# Editing a nanobody against a putative nucleic-acid-binding protein

The target is a putative nucleic-acid-binding protein from Thermoanaerobacteraceae, implicated in transcription termination.

Target sequence: MKTKKVPMRMCLGCQQMKPKKELIRIVRRAKDSGVQVDLTGKVAGRGCYICRNVDCFEKAVKLKRIEKALEIPISEEIYQQLKREVQDEE

Starting nanobody (VHH): QVQLQESGGGLVQAGGSLRLSCAASAALSDDIAVGWYRQAPGKERAAAAAAGGGGPGVAADSVKGRFTISRDNAKNTVYLQMNSLKPEDTAVYYCAAADIRNSDGAYWGQGTQVTVSS

In silico complex, binder last:
């Protein structure tokens, strides 16, 4: 009777809902508003997500959707970290 | 809280067409991405088509050229035009919406059944 649903979140690149495990989370921490890539999924704060591929990363960056989602400027260091993470596909 | 209601599902013969509608209880702004998702028996829910407020709609590869998503923000309604339907398109179709500014959550409709007979 009861069906457990897989958690799904929207990718800021392709804007499709994907299983959360397929996505990289970026978070603006609740405690200090610092921005980080959250590989654990457990950092408290406002999060947003992108697919683990270069196309979705580039689209989200070009359209400034990470900054829009987190409502804070995103440092070049975070963008470079994200770029490395999506290039480590699989 | 936004409520989504799908309509337009039903039984159709292979090769036929259907148009699904999704009425939203609140305004669909440019910051809201919308999409249609489907779940066939025994399978996980997957995207059929999605559109952001600032970009063109994108259909999934399996239905590319056959399904088209559109939205009418004045009517707070999202549409899915389904052409050249095949039996493998049989599924429950769900409308979903997510605000870019609150991407930790999404709103889902209750679903509408589409059945394509051979």
């Amino acid at each position: 009777m009861k069906t457990k649903k897989v958690p799904m979140r929207m990718c800021l690149g392709c804007q499709q809902m994907k299983p959360k495990k397929e996505l990289i989370r970026i978070v603006r921490r609740a405690k200090d508003s610092g921005v980080q890539v959250d590989l654990t999924g457990k950092v408290a704060g406002r999060g947003c997500y992108i697919c683990r591929n270069v196309d979705c990363f580039e689209k989200a960056v070009k359209l400034k959707r990470i900054e829009k989602a987190l409502e804070i400027p995103i440092s070049e260091e975070i963008y470079q970290q994200l770029k490395r993470e999506v290039q480590d596909e699989e | 809280q936004v409520q989504l209601q799908e309509s337009g599902g039903g039984l159709v013969q292979a090769g036929g067409s259907l148009r699904l509608s999704c009425a939203a209880s609140a305004a669909l702004s440019d910051d809201i991405a919308v999409g249609w998702y489907r779940q066939a028996p025994g399978k996980e829910r997957a995207a059929a088509a999605a559109a952001g407020g600032g970009g063109p709609g994108v259909a999934a590869d399996s239905v590319k050229g056959r399904f088209t998503i559109s939205r009418d923000n004045a009517k707070n309604t999202v549409y899915l035009q389904m052409n050249s339907l095949k039996p493998e398109d049989t599924a429950v179709y769900y409308c979903a919406a997510a605000d870019i500014r609150n991407s930790d959550g999404a709103y889902w409709g209750q679903g509408t059944q589409v059945t394509v007979s051979s």

The site on the target combined nonpolar side chains (Met8, Met10, Leu12, Met17, Cys48, Ala69), accessible strand backbone and several charged residues, mostly basic. Numbering is sequential along each chain and follows no antibody scheme. All structures and binding outcomes here were computed by a model, and none was measured.

At the start, the nanobody engaged the site through CDR3, CDR1 and its framework residues Tyr37 and Trp108. Each round began from the best design so far and was compared with it.

## Round 1: I32L/R101H/S103M

I32L/R101H/S103M gave a predicted gain and was carried forward. Binder Ser103 had hydrogen-bonded to the backbone of target Gly47 and touched Cys48, whereas methionine lay against target Met10, Leu12 and Cys48. Binder His101 kept a backbone hydrogen bond to target Arg46, added a hydrogen bond to Glu71 and removed a like charge near Lys68. Binder residue 32 had no stable contact either way. Nonpolar burial and reduced repulsion could both have helped, but this round did not separate them.

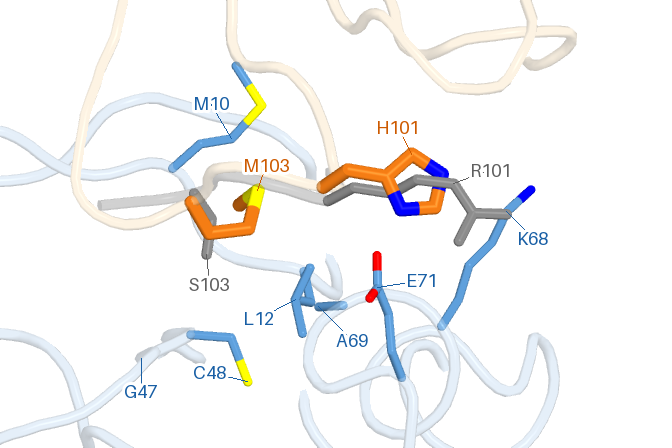
S103M and R101H near target Met10, Leu12, Cys48, Lys68 and Glu71, with old side chains gray, new ones orange and target residues blue. Each close-up shows one of several predicted models, with close polar atoms joined by dashes; the description keeps to bonds found in a majority of the models.

## Round 2: G105K

Predicted affinity rose with G105K, and the edit was kept. The glycine had grazed target Arg9, while the lysine found no lasting partner. Binder Ala96 gained contact with target Met17, but the contacts do not clearly explain the gain.

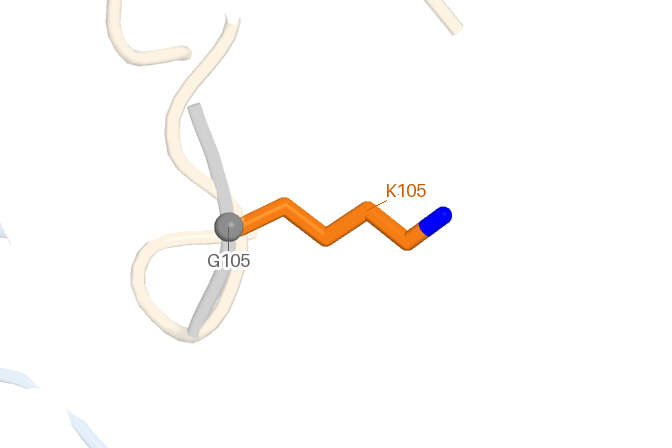
G105K, with no target residue near enough to draw.

## Round 3: A33F/A98L

A33F/A98L was computed to be unfavorable and was dropped. Both larger side chains retained the alanines' contacts, with binder Phe33 also reaching target Arg65 and binder Leu98 reaching target Met17. However, the pose shifted, and binder Asp104 lost its hold on target Gly47 while gaining a salt bridge to Arg9. The added bulk may have pushed the nanobody out of a better fit.

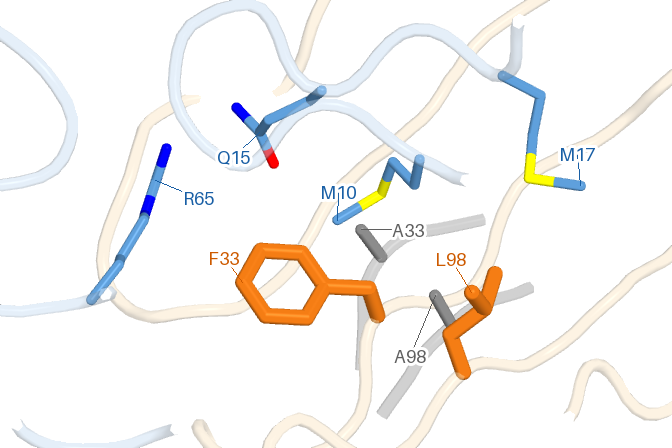
A33F/A98L with target Met10, Gln15, Met17 and Arg65.

## Round 4: A33P/A106P

A33P/A106P was predicted to strengthen binding and became part of the best design so far. Binder Pro33 stayed against target Met10 and Gln15, while binder Pro106 touched target Arg9 as well as Met17. Among other changes, the backbone of binder Asp30 gained a hydrogen bond to target Gln15. Proline offers a compact nonpolar surface and restricts the backbone, so either edit may have steadied its loop.

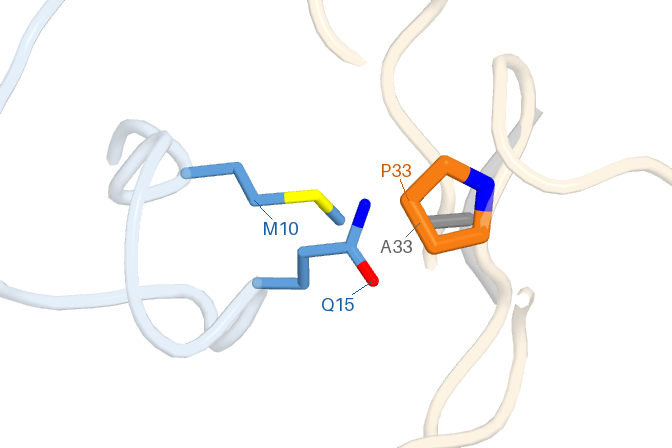
A33P with target Met10 and Gln15.

## Round 5: D30G/P33G/D104N

D30G/P33G/D104N brought a predicted loss and was discarded. Binder residue 30 lost its bond to target Gln15, and binder Gly33 only brushed target Met10 and Gln15. Binder Asn104 still bonded to target Arg9 and Tyr49, but exchanged Gly47 for Gly45 and lost the aspartate's salt bridge to Arg25. Both the missing charge and a looser CDR1 are plausible causes.

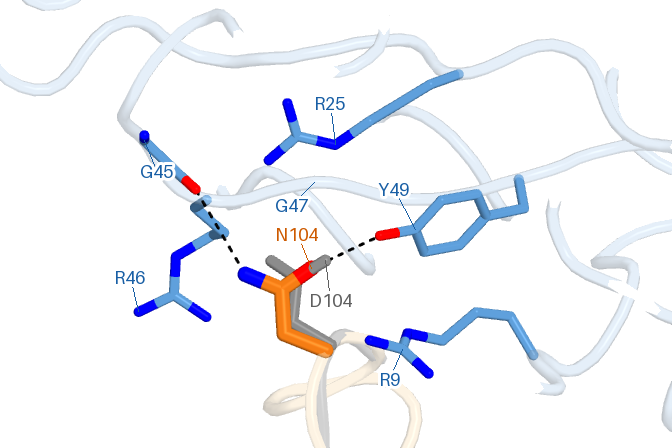
D104N with target Arg9, Arg25, Gly45, Gly47 and Tyr49.

## Round 6: G55D/G57W/P106N

With G55D/G57W/P106N, predicted affinity fell, so the edits were not kept. Binder Asp55 formed new salt bridges to target Lys59 and Arg65, while binder Trp57 found no stable partner. Binder Asn106 traded the proline's contact with target Arg9 for a hydrogen bond to the Met8 backbone. CDR1 also lost its bond to target Gln15. The new polar contacts apparently did not offset the losses.

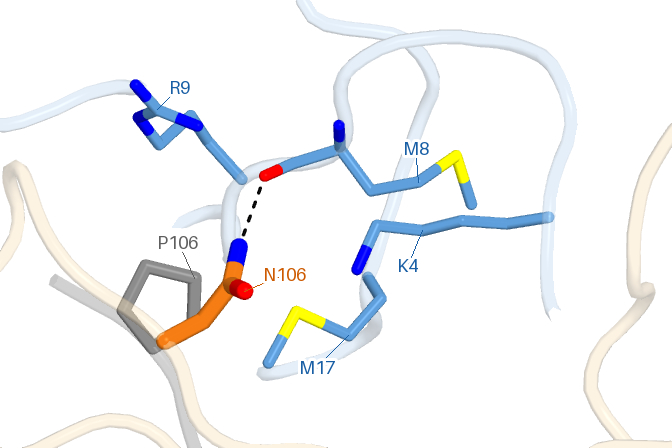
P106N with target Lys4, Met8, Arg9 and Met17.

## Round 7: G55S

G55S left predicted affinity about level and was not adopted. Neither residue made a lasting target contact. Binder Arg45 moved from target Met8 to Pro19 and Glu22 without evident benefit.

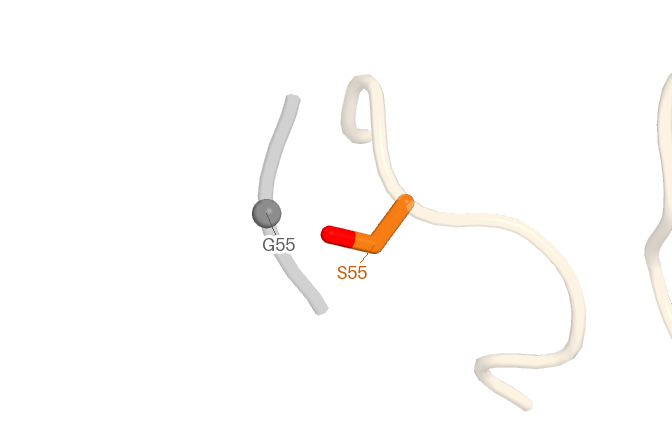
G55S, with the old binder overlaid on the new pose and no target residue near enough to draw.

## Round 8: V58I

V58I was computed to be neutral, and valine stayed. It had rested against target Gln16, which isoleucine only skimmed, suggesting that this contact mattered little.

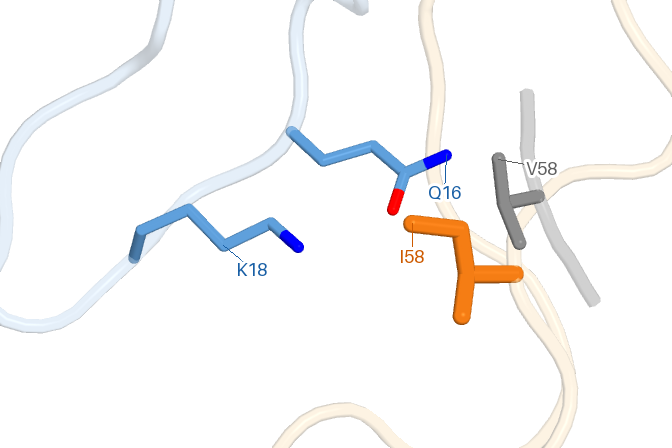
V58I with target Gln16 and Lys18.

## Round 9: M103S

M103S caused a large predicted loss and was rejected. Serine recovered its hydrogen bond to the backbone of target Gly47 but gave up the methionine's contacts with Met10, Leu12 and Cys48. Binder Asp30 also lost its bond to target Gln15. This reversal isolated one edit from round 1, and it suggests that covering the nonpolar patch was worth much more than the serine's hydrogen bond.

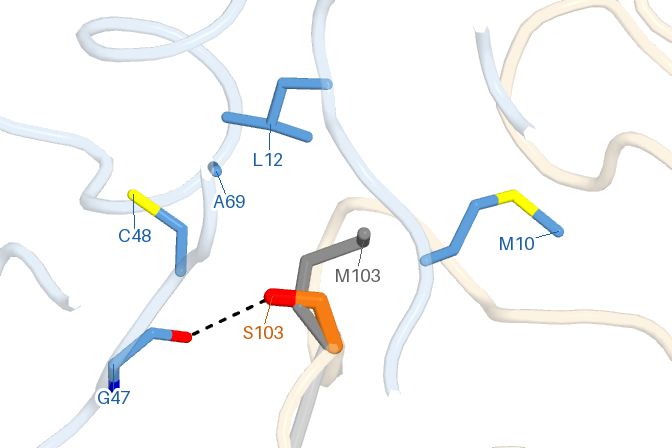
M103S with target Met10, Leu12, Gly47 and Cys48.

## Round 10: P33S/P56I/I100L

P33S/P56I/I100L was predicted to weaken binding and was dropped. Binder Ile100 had touched target Leu12, Arg65, Lys68 and Ala69, but leucine retained only Lys68 and Ala69. Binder Ser33 hydrogen-bonded to target Gln15, while binder Asp30 ceased to. Binder residue 56 had no stable contact either way. Leucine's different branching or the loss of the proline at 33 may have been responsible.

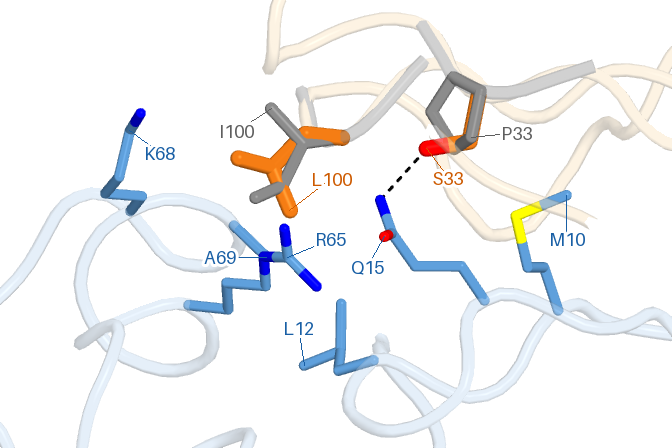
I100L and P33S with target Met10, Leu12, Gln15, Arg65, Lys68 and Ala69.

## Round 11: D31F/P33T/M103S

Predicted affinity fell sharply with D31F/P33T/M103S, which was discarded. Binder Phe31 lost the aspartate's salt bridge to target Lys68, although binder Thr33 added a bond to the backbone of target Gln15. Binder Ser103 contacted target Met10 but no longer Leu12 or Cys48. M103S alone had already caused a large loss, so the cost of the other edits is uncertain.

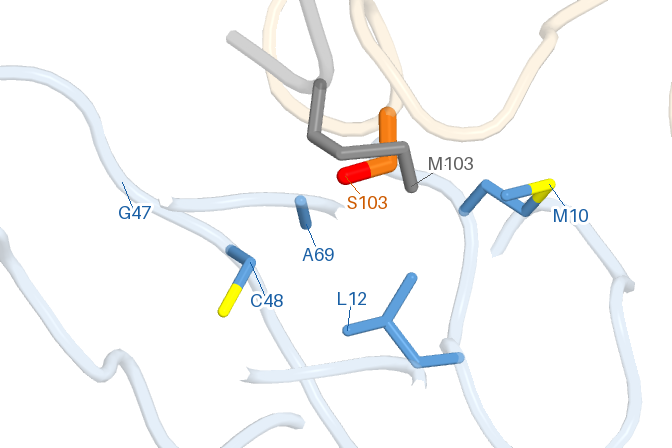
M103S with target Met10, Leu12, Cys48 and Ala69.

## Round 12: G53A/G55S

G53A/G55S made no appreciable difference to predicted binding and was set aside. Neither CDR2 position held a target contact before or after, which probably explains the tolerance.

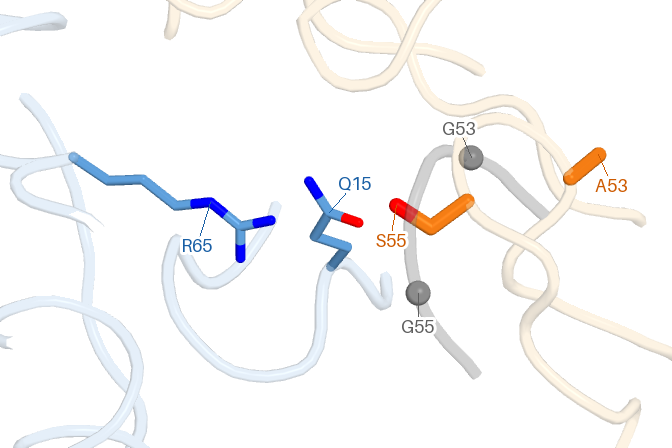
G53A/G55S with target Gln15 and Arg65.

## Round 13: G55S/V58I

Together, G55S/V58I were computed to be neutral, as each had been alone, and were not kept. Binder Ser55 had no stable partner, and binder Ile58 again only grazed target Gln16.

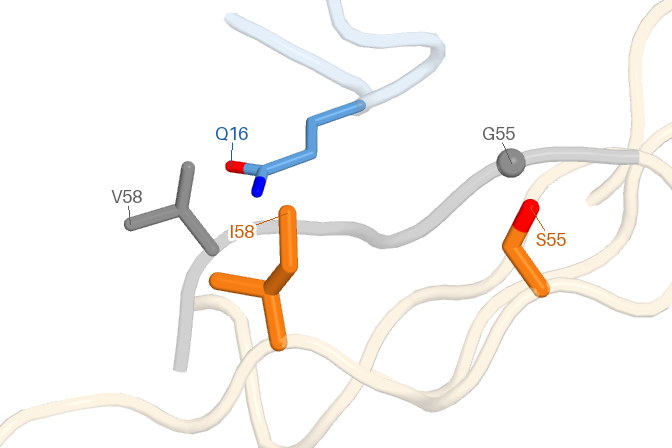
G55S/V58I with target Gln16.

## Round 14: G53A

Predicted affinity held steady with G53A, so glycine remained. The alanine's backbone formed a new hydrogen bond to target Gln15. That bond had been absent with the same edit in round 12 and may have been marginal.

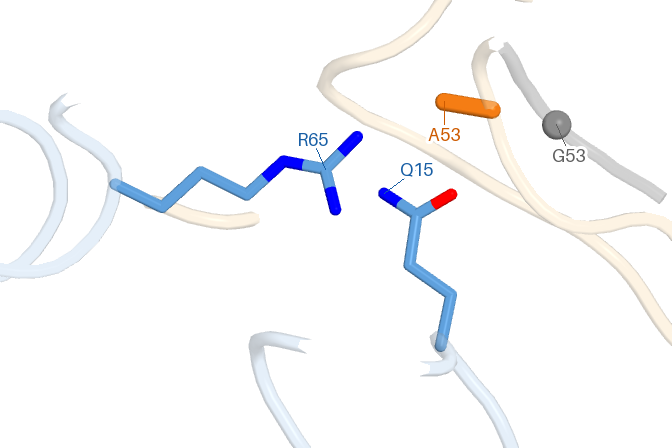
G53A with target Gln15 and Arg65, the old binder overlaid on the new pose.

## Round 15: P33A/A98G/M103S

P33A/A98G/M103S gave a predicted loss and was dropped. All three smaller residues lost most or all contact with target Met10, and binder Ser103 also lost target Leu12. Reduced cover of this patch is the likely cause, though the contacts do not explain why the loss was milder than with M103S alone.

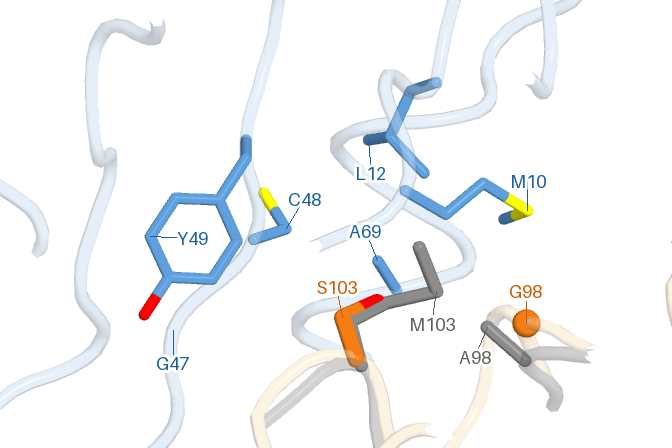
M103S and A98G with target Met10, Leu12, Cys48 and Tyr49.

## Round 16: P33M/H101E

P33M/H101E was computed to be strongly unfavorable and was rejected. Binder Glu101 kept the backbone bond to target Arg46 but placed a negative charge beside Glu71, the histidine's former hydrogen-bond partner. Binder Met33 added contact with target Leu12, while binder Asp30 lost its bond to target Gln15. Repulsion is a plausible cause, but bulk at 33 may have contributed.

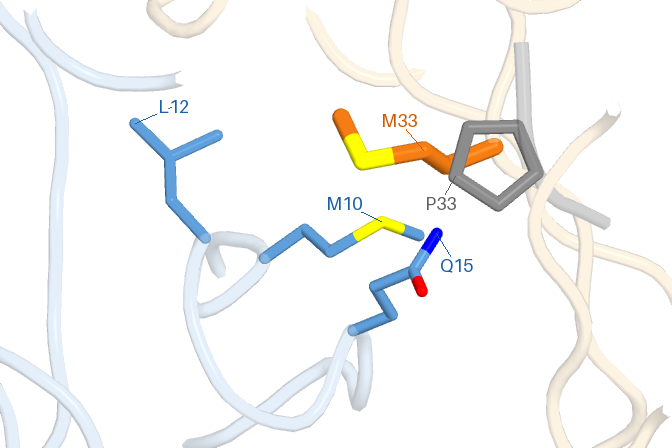
P33M with target Met10, Leu12 and Gln15.

## Round 17: P56L/I100V/M103Y

P56L/I100V/M103Y was predicted to weaken binding greatly and was not kept. Binder Val100 held none of the isoleucine's contacts, and binder Tyr103 exchanged target Met10 for Ala69. Binder Asp30 and Asp31 lost their links to target Gln15 and Lys68, while binder residue 56 remained without a partner. A shorter side chain at 100 and a rigid ring at 103 may have fitted the patch poorly, but neither was tested alone.

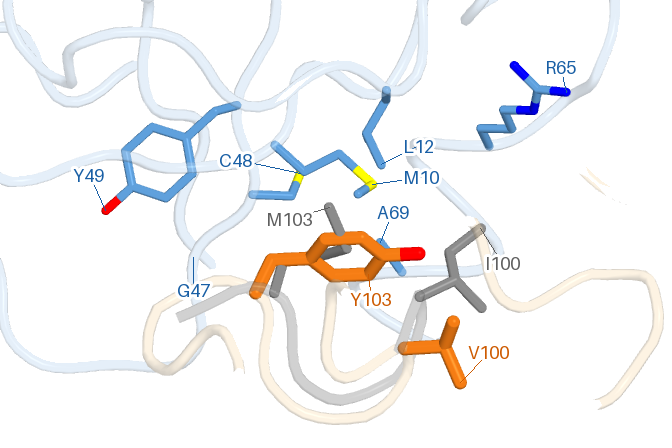
M103Y and I100V with target Met10, Leu12, Cys48, Arg65 and Ala69.

## The best design

The best design overall came from round 4 and carried I32L/A33P/R101H/S103M/G105K/A106P. It showed a large predicted gain over the start, and its interface was modelled with confidence.

Final sequence: QVQLQESGGGLVQAGGSLRLSCAASAALSDDLPVGWYRQAPGKERAAAAAAGGGGPGVAADSVKGRFTISRDNAKNTVYLQMNSLKPEDTAVYYCAAADIHNMDKPYWGQGTQVTVSS

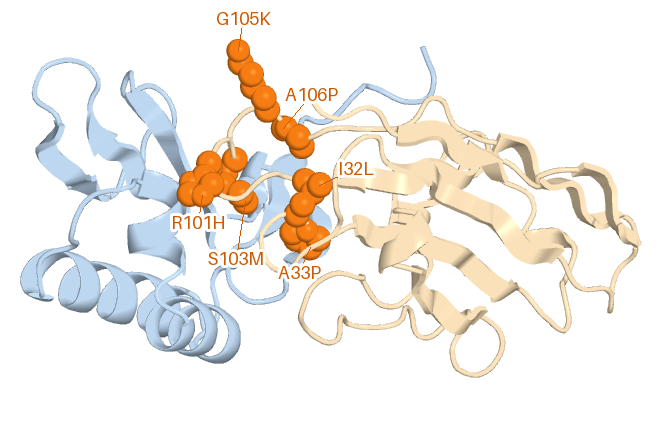
The final complex, with the target pale blue, the binder pale orange and side chains that differ from the start as orange spheres.

## What this target wants from a binder

The predictions favor close nonpolar cover of target Met10, Leu12 and Cys48. Methionine at binder position 103 has the clearest support. Evidence from combined edits also favors isoleucine at 100, a small alanine at 98, and prolines at 33 and 106. Binder Tyr37 and Trp108 covered target Met17 but were never varied.

Around that core, the predictions favor matched polar partners: binder Asp31 with target Lys68, binder His101 with target Glu71, and binder Asp104 with target Arg25, Tyr49 and the Gly47 backbone. These preferences also rest on combined edits.

The predictions argue against serine at binder position 103 and, less directly, against tyrosine there, a negative charge at 101, leucine or valine at 100, and bulky residues or glycine at 33 and 98. Conservative CDR2 edits at 53, 55 and 58 were tolerated but brought no predicted gain.